# Editing a minibinder against acetaldehyde dehydrogenase

An arginine projects from a helix of acetaldehyde dehydrogenase from Pseudomonadota, placing a positive charge beside the nonpolar patches of a largely helical site. The starting design against this site is a three-helix minibinder of 89 residues.

Target sequence: MPSINLGEIGAAQNINLITCGGQASLPLVHALKNTTRQIDYIEVVSTIAAASAGLATRENINQYLLTTEHALSRFSGAKDVKAILNINPAEPGVSMQTTIYAYASFDDFDAIEHAIEEAAESVRQYVPGFDIVLSPVLDAGRITVSVTVRGSGHYLPQYAGNLDIINCAAIAVAKSRHETFASQ

Starting binder: GNHSKEAASEVLMIMLEMAIFNVFYTAYFEMEEDGEPISEDELMEMMYEVADDLADEFGMSDEDAEKFKEEVEEDIKWLFEKYEKKSSS

Modelled complex:
């Protein structure tokens, strides 16, 4: 008998939901790959309010960092990647913010800016609360882009975009397949 | 429509890939069968079935569905490569 049921992935769902800014930013990372010749290093820093970092979040921080770094590597093709999660205790609580830092070789910074804007518009189709708060800037060889996702970072608001629906669908399908397989 | 519809489809695939990977990253460490860790073959089979269901649920074209499944396969291979299987002792 399986000793662990996929129905208990709720804790993983919570950590995915509170890091949705990082997940929703991956299309922007991919846009950077498509408009650069090579990304040498990419770093994604997510900041959430301490009130948004409940027990499940704190217990699963390592999973968030590892899966995010894997995704960064896959979607950016960068030589090196880093994911960082900051928990900010300030009062009142801060909005969830994600910043992408990239060192890359490229020919046309305007193409990068346009690709990021187009990707963000596409992300908003699924995550309406997704906003670019710092358009791409190039400073000292580093490209920086910052985004926010409305919500406290521990659970998307009820008007939340399709990212919450996408994560819930993946969990529901996995639970259904596990239950069907186990009942055979 | 045209270019923007294709870009939105790619965004959906990226988000779905991350979602399914997070689910099965957790499953890799939490699932056991008769006191043994789930095998790579068993997890891969379940992932293909889930990926097929998600591709259907979100209306992917056959081409996009095949690409999606290839990317998920790479994610699972990475997981097993990164972590040695729990012992066969």
């Amino acid at each position: 008998m399986p000793s662990i049921n996929l129905g208990e992935i709720g804790a993983a769902q919570n950590i995915n939901l509170i890091t949705c800014g990082g997940q929703a930013s991956l299309p922007l990372v991919h846009a950077l790959k498509n408009t650069t010749r090579q990304i040498d290093y990419i770093e994604v820093v997510s900041t959430i309010a301490a009130a948004s970092a409940g027990l499940a979040t704190r217990e699963n921080i390592n999973q968030y960092l590892l899966t995010t770094e894997h995704a960064l590597s896959r979607f950016s093709g960068a030589k090196d990647v880093k994911a960082i999660l900051n928990i900010n205790p300030a009062e009142p609580g801060v909005s969830m913010q994600t910043t992408i830092y990239a060192y890359a070789s490229f020919d046309d910074f305007d193409a990068i800016e346009h690709a990021i804007e187009e990707a963000a518009e596409s992300v908003r189709q699924y995550v309406p609360g997704f906003d670019i708060v710092l358009s791409p800037v190039l400073d000292a060889g580093r490209i920086t882009v910052s985004v926010t996702v409305r919500g406290s970072g521990h659970y998307l608001p009820q008007y939340a975009g399709n990212l919450d629906i996408i994560n819930c669908a993946a969990i529901a399908v996995a639970k259904s397949r596990h239950e069907t397989f186990a009942s055979q | 429509g045209n270019h923007s519809k294709e870009a939105a489809s790619e965004v959906l695939m990226i988000m779905l890939e991350m979602a399914i990977f997070n689910v099965f990253y957790t499953a890799y460490f939490e699932m056991e069968e008769d006191g043994e860790p789930i095998s790579e073959d068993e997890l891969m089979e379940m992932m293909y079935e889930v990926a097929d269901d998600l591709a259907d649920e979100f209306g992917m074209s056959d081409e996009d569905a095949e690409k999606f499944k290839e990317e998920v396969e790479e994610d699972i291979k990475w997981l097993f490569e990164k972590y040695e299987k729990k012992s066969s002792s």

That arginine, target R74, initially pairs with binder E17, E71 and D75. The binder's first helix runs across the site, its second lies near target V173, and its third passes target H70. Every structure and effect described here is computed, from a model's assessment of the predicted interface, rather than measured. Edits always refer to binder residues.

## 1. L16A, V23S, F58T

Binder L16 and F58 both rest on target I166, while V23 meets target A170 and I171. With all three replaced, the variant is expected to be a much weaker binder. No reliable complex emerges, probably because smaller or more polar side chains leave this hydrophobic patch poorly covered.

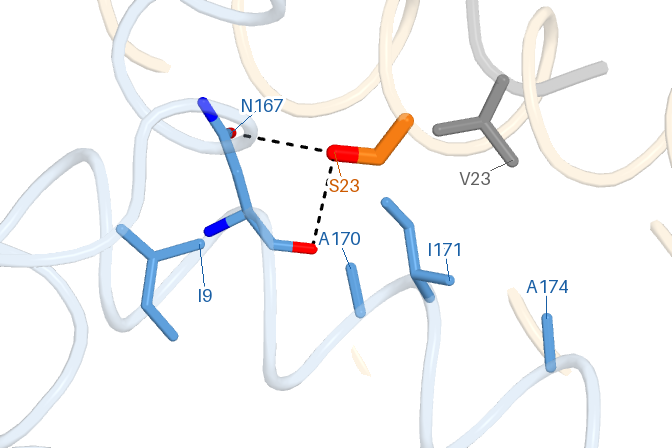
V23S near target A170 and I171, with the old side chain gray, the new one orange and target residues blue. Each close-up shows one of several predicted models, with close polar atoms joined by dashes; only those that persist from model to model count as bonds in the text.

## 2. Y25R, K86M

Binder Y25 lies against target Q63, L66 and T67, and K86 has no steady partner. The prediction is for weaker binding. R25 meets target Q63 and Y64, M86 reaches target L66, and binder T26 loses its hydrogen bond to target Q63. Arginine may be a poor substitute for the ring's broad surface.

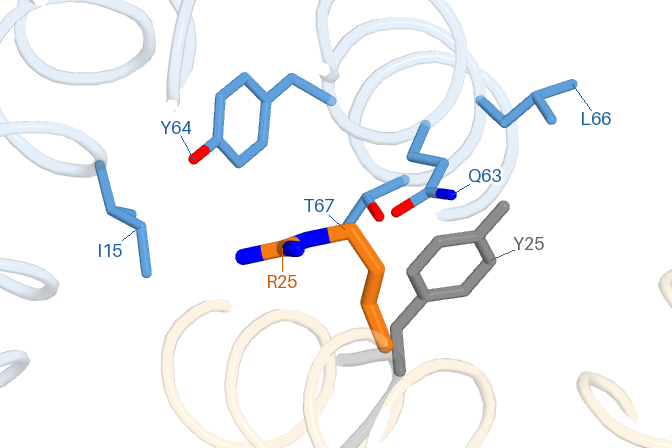
Y25R among target Q63, Y64, L66 and T67.

## 3. K82N, Y83F

Both original residues, on the third helix, only graze target L66. This variant is expected to bind more weakly. F83 settles against that leucine, but the binder shifts, separating its Y25 from target T67 and breaking the bond from its T26 to target Q63. Neither edit can be blamed alone.

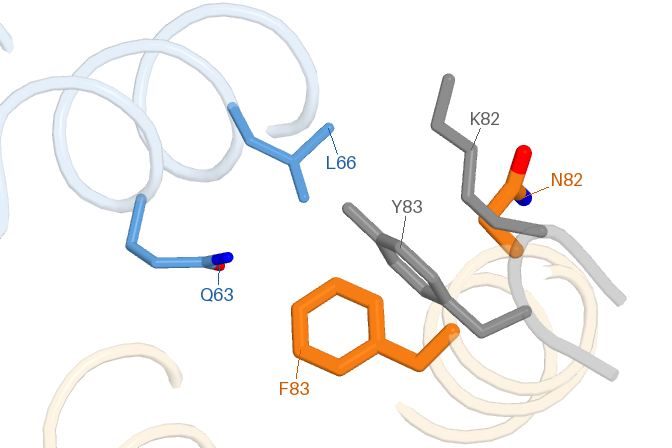
Y83F and K82N near target Q63 and L66.

## 4. A8E, L12Y, E33L

Target Y126 hydrogen-bonds with the backbone of binder A8 and touches binder L12, while E33 makes no lasting contact. A much weaker binder is expected, and its placement is uncertain. Two larger side chains may crowd the target tyrosine.

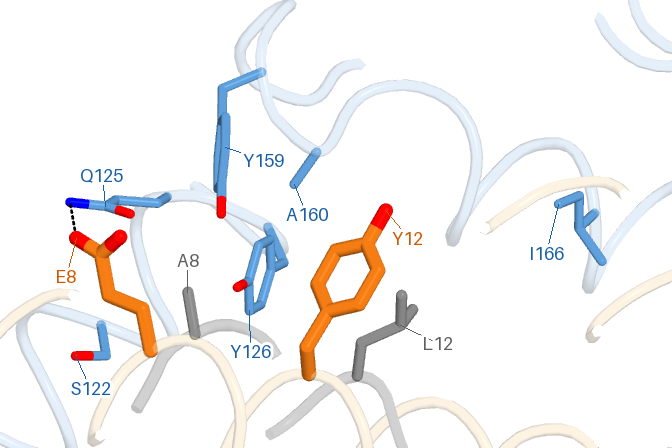
A8E and L12Y around target S122, Q125 and Y126.

## 5. A8Q, V11T, Y83F

Binder A8 bonds through its backbone to target Y126, V11 sits among target P27, S122 and V123, and Y83 brushes target L66. The result is expected to be a stronger binder and becomes the best design so far, carrying all three edits forward.

T11 keeps valine's partners and adds target Y126, F83 rests on target L66, and Q8 makes only light contact. Binder H3 and A7 also reach target E118. Threonine may suit this partly polar spot by adding a hydroxyl to a valine-like shape, although the credit cannot be divided.

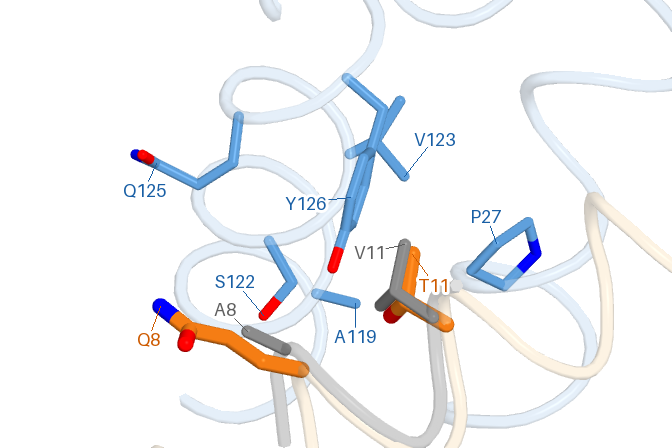
V11T and A8Q beside target P27, S122, V123 and Y126.

## 6. N22D, Y25R, W78Y

Binder N22 hydrogen-bonds to target Q23, Y25 covers target Q63 and T67, and W78 spans target L66 and H70. Predicted binding is far weaker. In a shifted pose, D22 keeps the bond, but R25 leaves target T67 and Y78 leaves target L66. Reduced aromatic coverage of that helix is a plausible cause.

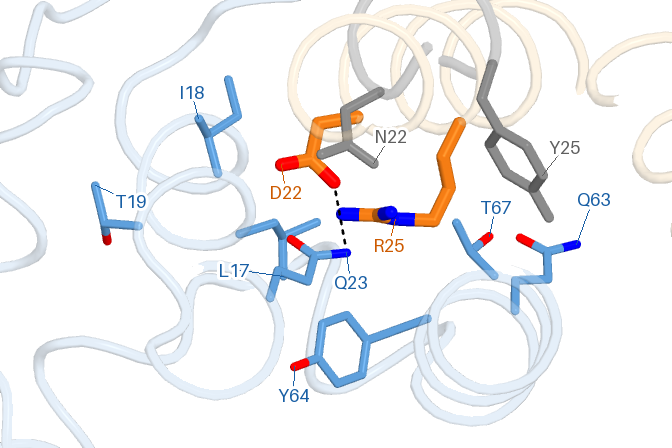
Y25R and N22D with target L17, Q23, Q63 and Y64.

## 7. N22T, W78S

These edits replace the asparagine bonded to target Q23 and the tryptophan lying across target L66 and H70. The pair is expected to make a weaker binder. The pose moves, with T22 just reaching target I15 and S78 hardly meeting target H70. Serine is probably too small to stand in for the indole ring.

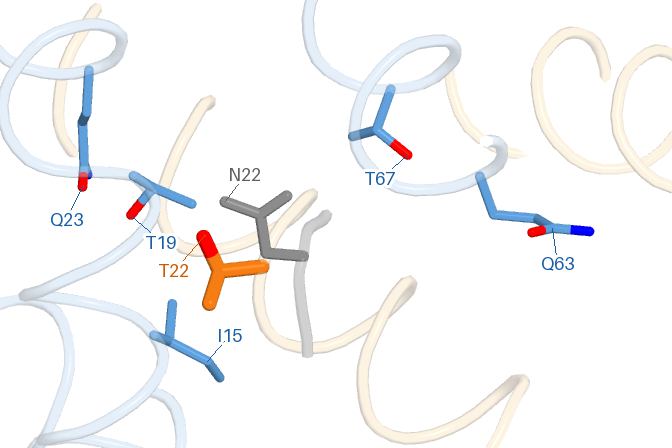
N22T near target I15, T19 and Q23.

## 8. E10A, Y25G, W78F

Binder E10 hydrogen-bonds to target H30, while Y25 and W78 line the target helix from Q63 to H70. Expected binding falls sharply, and no dependable pose is found. Removing a polar partner and one ring while shrinking another may cost too much surface, and glycine can also destabilize a helix.

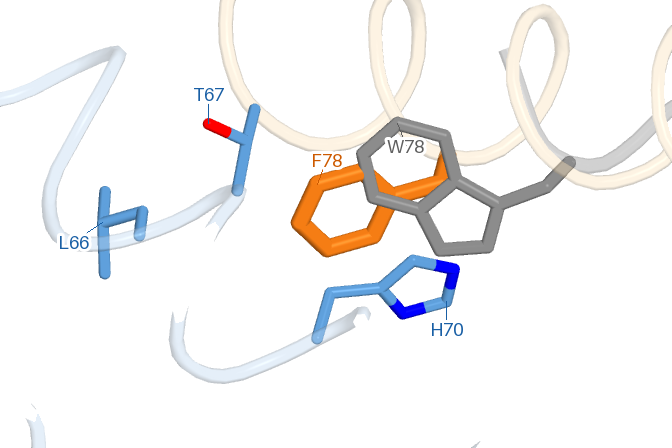
W78F beside target L66, T67 and H70.

## 9. E17T, N22D, T26K

Binder E17 forms a salt bridge with target R74 and touches target F75. N22 and T26 hydrogen-bond to target Q23 and Q63, respectively. The variant is expected to bind about as well as the best design so far, and its edits are not kept.

T17 still meets target F75, but the bridge and both hydrogen bonds disappear. These polar links seem dispensable here, perhaps because water competes well for them.

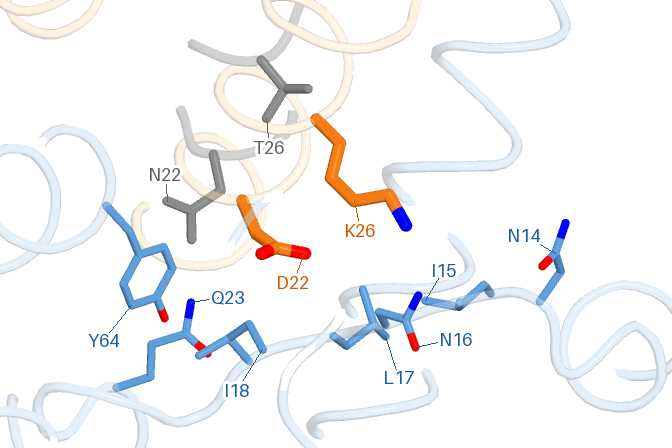
N22D and T26K near target L17, I18 and Q23.

## 10. Q8K, F83Y

Binder Q8 skims target S122, Q125 and Y126, and F83 leans on target L66. A far weaker binder is predicted. K8 remains a glancing contact, Y83 leaves the leucine, and the repositioned binder loses target E118. The restored hydroxyl may suit leucine poorly, but the added charge could matter too.

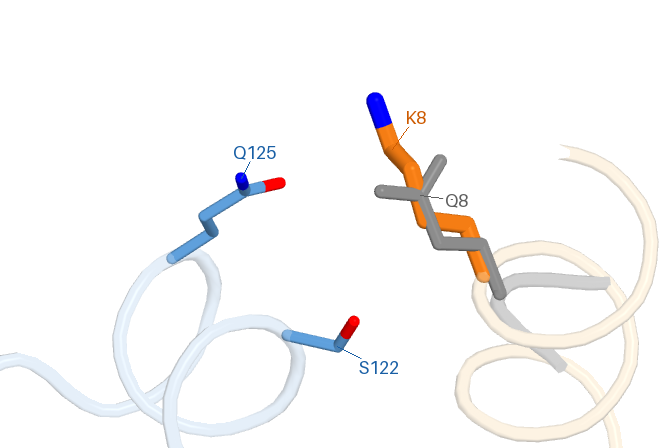
Q8K beside target S122 and Q125, with the old binder laid onto the new pose.

## 11. E30I, E36T, F58V

Neither binder glutamate has a steady partner, whereas F58 contacts target I166. Together the edits are expected to weaken binding. I30 and T36 only brush target H178, with I30 also near target K175, and V58 falls out of contact. Such light touches probably fail to repay the loss of the ring.

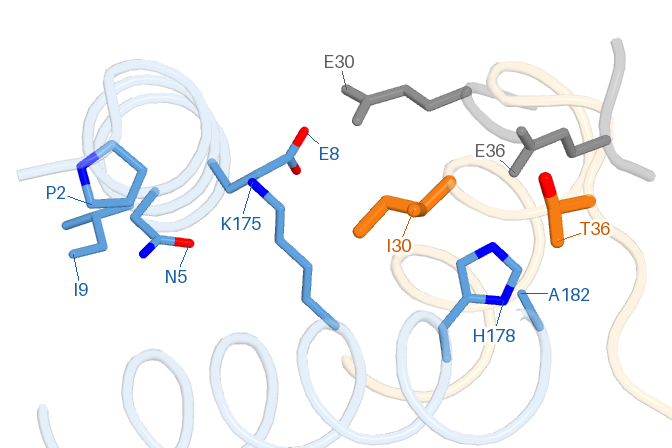
E30I and E36T near target K175 and H178.

## 12. I14D, E30W, D53Y

Binder I14 nestles among target P27, H30 and F75, D53 pairs with target R177, and E30 has no regular contact. This is expected to be a much weaker binder, with no trustworthy pose. Burying aspartate's charge in a mostly nonpolar pocket is a likely cost, though it is not tested alone.

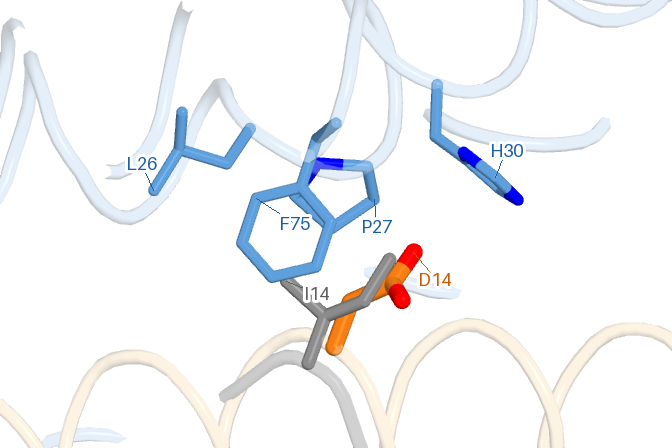
I14D among target L26, P27, H30 and F75, with the variant laid onto the earlier design's pose.

## 13. N22S, F58R

Before editing, binder N22 bonds to target Q23 and F58 lies on target I166. Binding is predicted to be much weaker. The pose changes, placing S22 against target I18 and R58 against target N162. A charged group may be unable to replace phenylalanine on the hydrophobic surface.

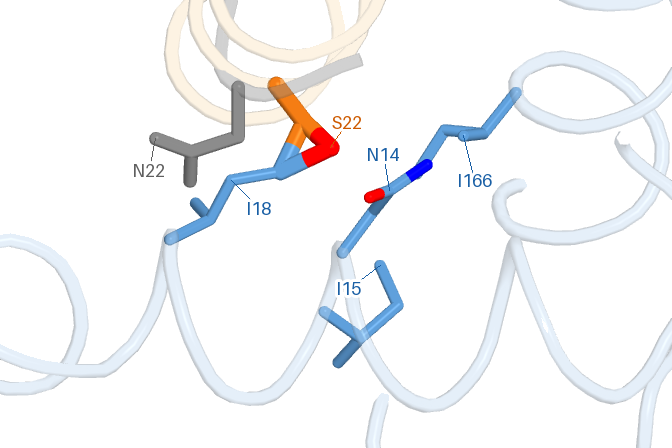
N22S near target N14, I15 and I18, with the old binder laid onto the new pose.

## 14. A7T, E71G

Binder A7 touches target E118, and E71 has a backbone hydrogen bond with target R74. A stronger binder is expected, so both edits join the best design so far.

T7 keeps alanine's partner, while G71 scarcely meets the arginine. As the binder shifts, its N22 gains contact with target L17 and a backbone hydrogen bond with target Q63. The benefit may come from this reseating, which either edit could cause.

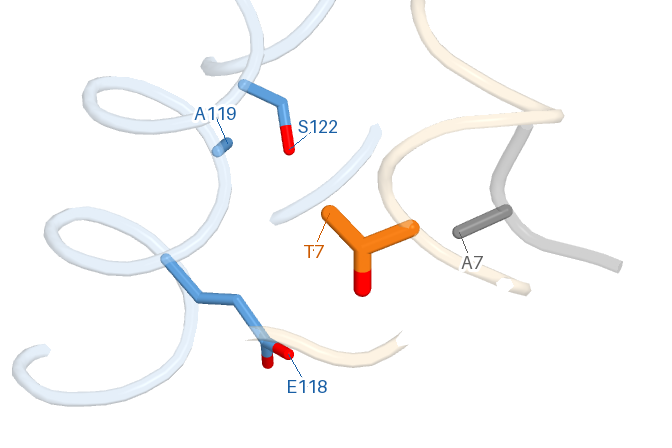
A7T beside target E118, A119 and S122.

## 15. E42K, V50I

On the binder's second helix, E42 has no steady contact and V50 meets target A169. The variant is expected to bind far more weakly. I50 instead meets target V173 and A174, and in the altered pose binder T11 loses target Y126 and binder N22 loses target L17 and Q23. Extra bulk may displace the binder, though the charge reversal could contribute.

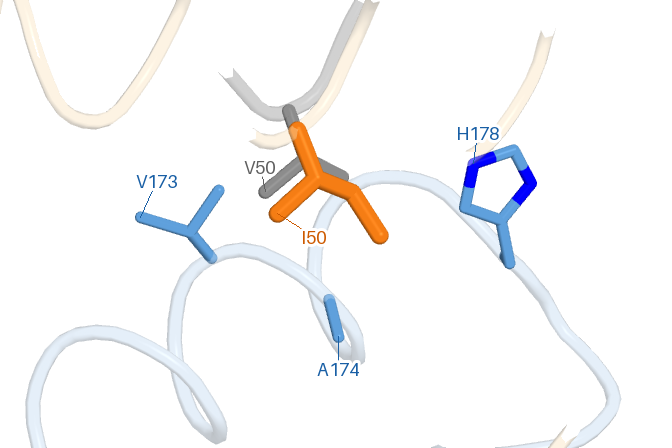
V50I near target V173 and A174, with the old binder laid onto the new pose.

## 16. E17T, M44Q, M46Y

Binder E17 pairs with target R74, M46 touches target V173, and M44 has no stable partner. The expectation is a much weaker binder. T17 trades the salt bridge for target F75, and Y46 hydrogen-bonds to the backbone of target A174 while meeting target R177, H178 and F181.

Meanwhile the binder moves, and its N22 loses target L17, Q23 and Q63. The tyrosine's local gains may come at the expense of the overall fit.

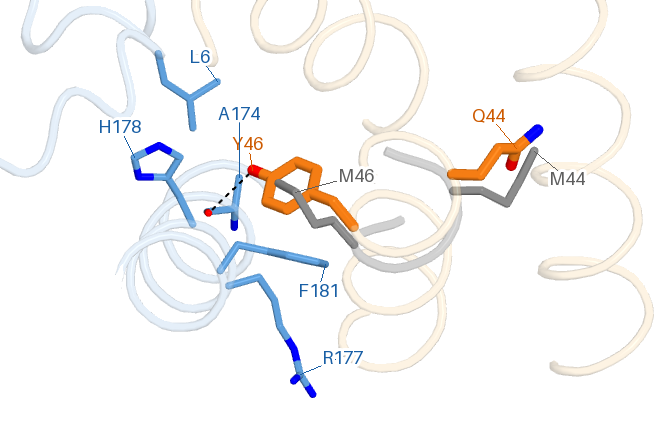
M46Y and M44Q with target A174, R177, H178 and F181, the old binder laid onto the new pose.

## 17. N22A, Y25R, M46Y

Binder N22 links target L17, Q23, Q63 and T67, Y25 covers the last two, and M46 meets target V173. Weaker binding is predicted. In the shifted complex, A22 merely grazes target T19, R25 retains only target T67, and Y46 touches target V173 and S176. Thinner contact around target Q63, which also loses its bond to binder T26, may explain the decline.

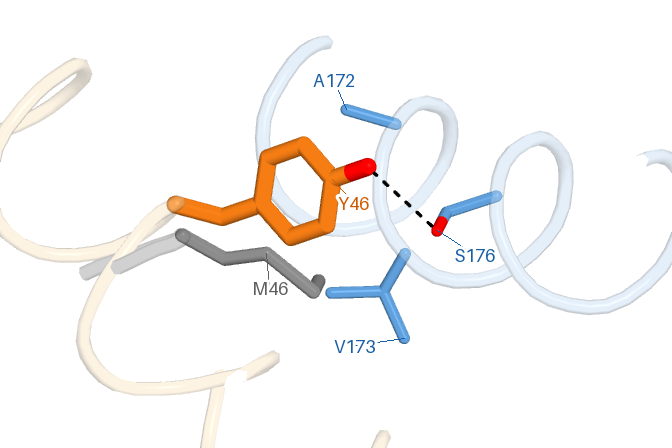
M46Y beside target A172, V173 and S176.

## 18. M46Y, V50I

Binder M46 and V50 rest on target V173 and A169, respectively. Enlarging both is expected to give a weaker binder. Y46 reaches target I4 and R177, I50 meets target V173 and A174, and hydrogen bonds from binder N22 to target Q23 and binder T26 to target Q63 are lost. The added bulk plausibly pushes the binder into a poorer position.

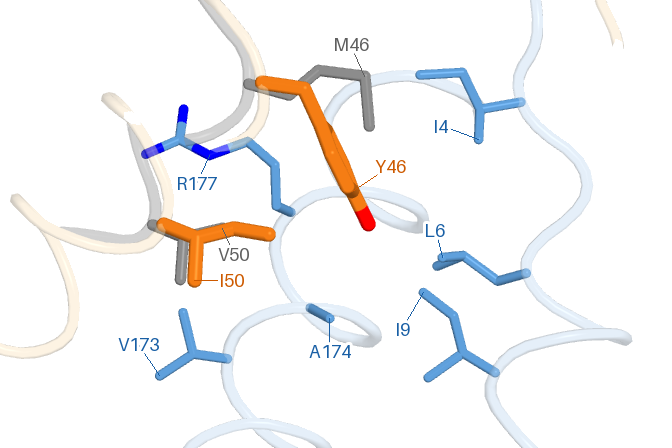
M46Y and V50I near target I4, V173, A174 and R177, with the old binder laid onto the new pose.

## The resulting design

Variant 14 is the best overall. It carries A7T, A8Q, V11T, E71G and Y83F, has a confidently predicted interface, and is expected to be a much stronger binder than the start.

Final binder: GNHSKETQSETLMIMLEMAIFNVFYTAYFEMEEDGEPISEDELMEMMYEVADDLADEFGMSDEDAEKFKEGVEEDIKWLFEKFEKKSSS

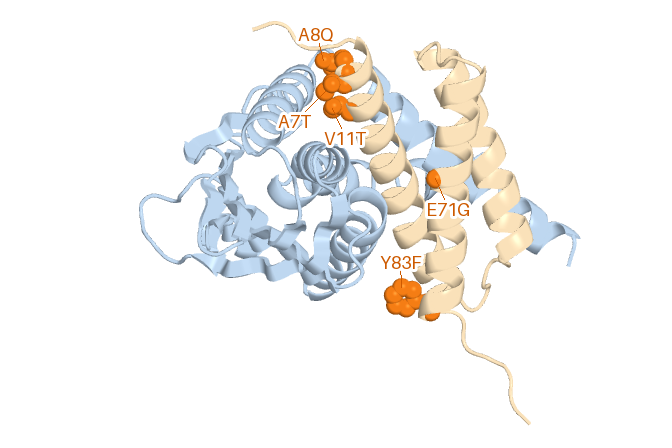
The final complex, with the target pale blue, the binder pale orange and side chains that differ from the start as orange spheres.

## What this target wants

The predictions favor a mostly nonpolar face on the binder's first helix: I14 against target P27 and F75, L12 and M15 on target Y126, M18 on target L26, and V23 on target I166 and A170. Threonines at binder positions 7 and 11, glutamine at 8 and glycine at 71 belong to favored combinations, although none is tested alone.

Along the target helix from Q63 to H70, the favored design presents aromatic F21, Y25, W78 and F83, with its polar N22 supplying hydrogen bonds nearby. Acidic binder residues E17, E74 and D75 surround target R74, but individual polar links can be lost without an evident net cost.

The predictions disfavor combinations that shrink the nonpolar face, put a charge at binder position 8 or 14, or replace the rings at 25, 58 or 78. They also argue against extra bulk at 46 and 50, where new local contacts come with losses elsewhere in the interface.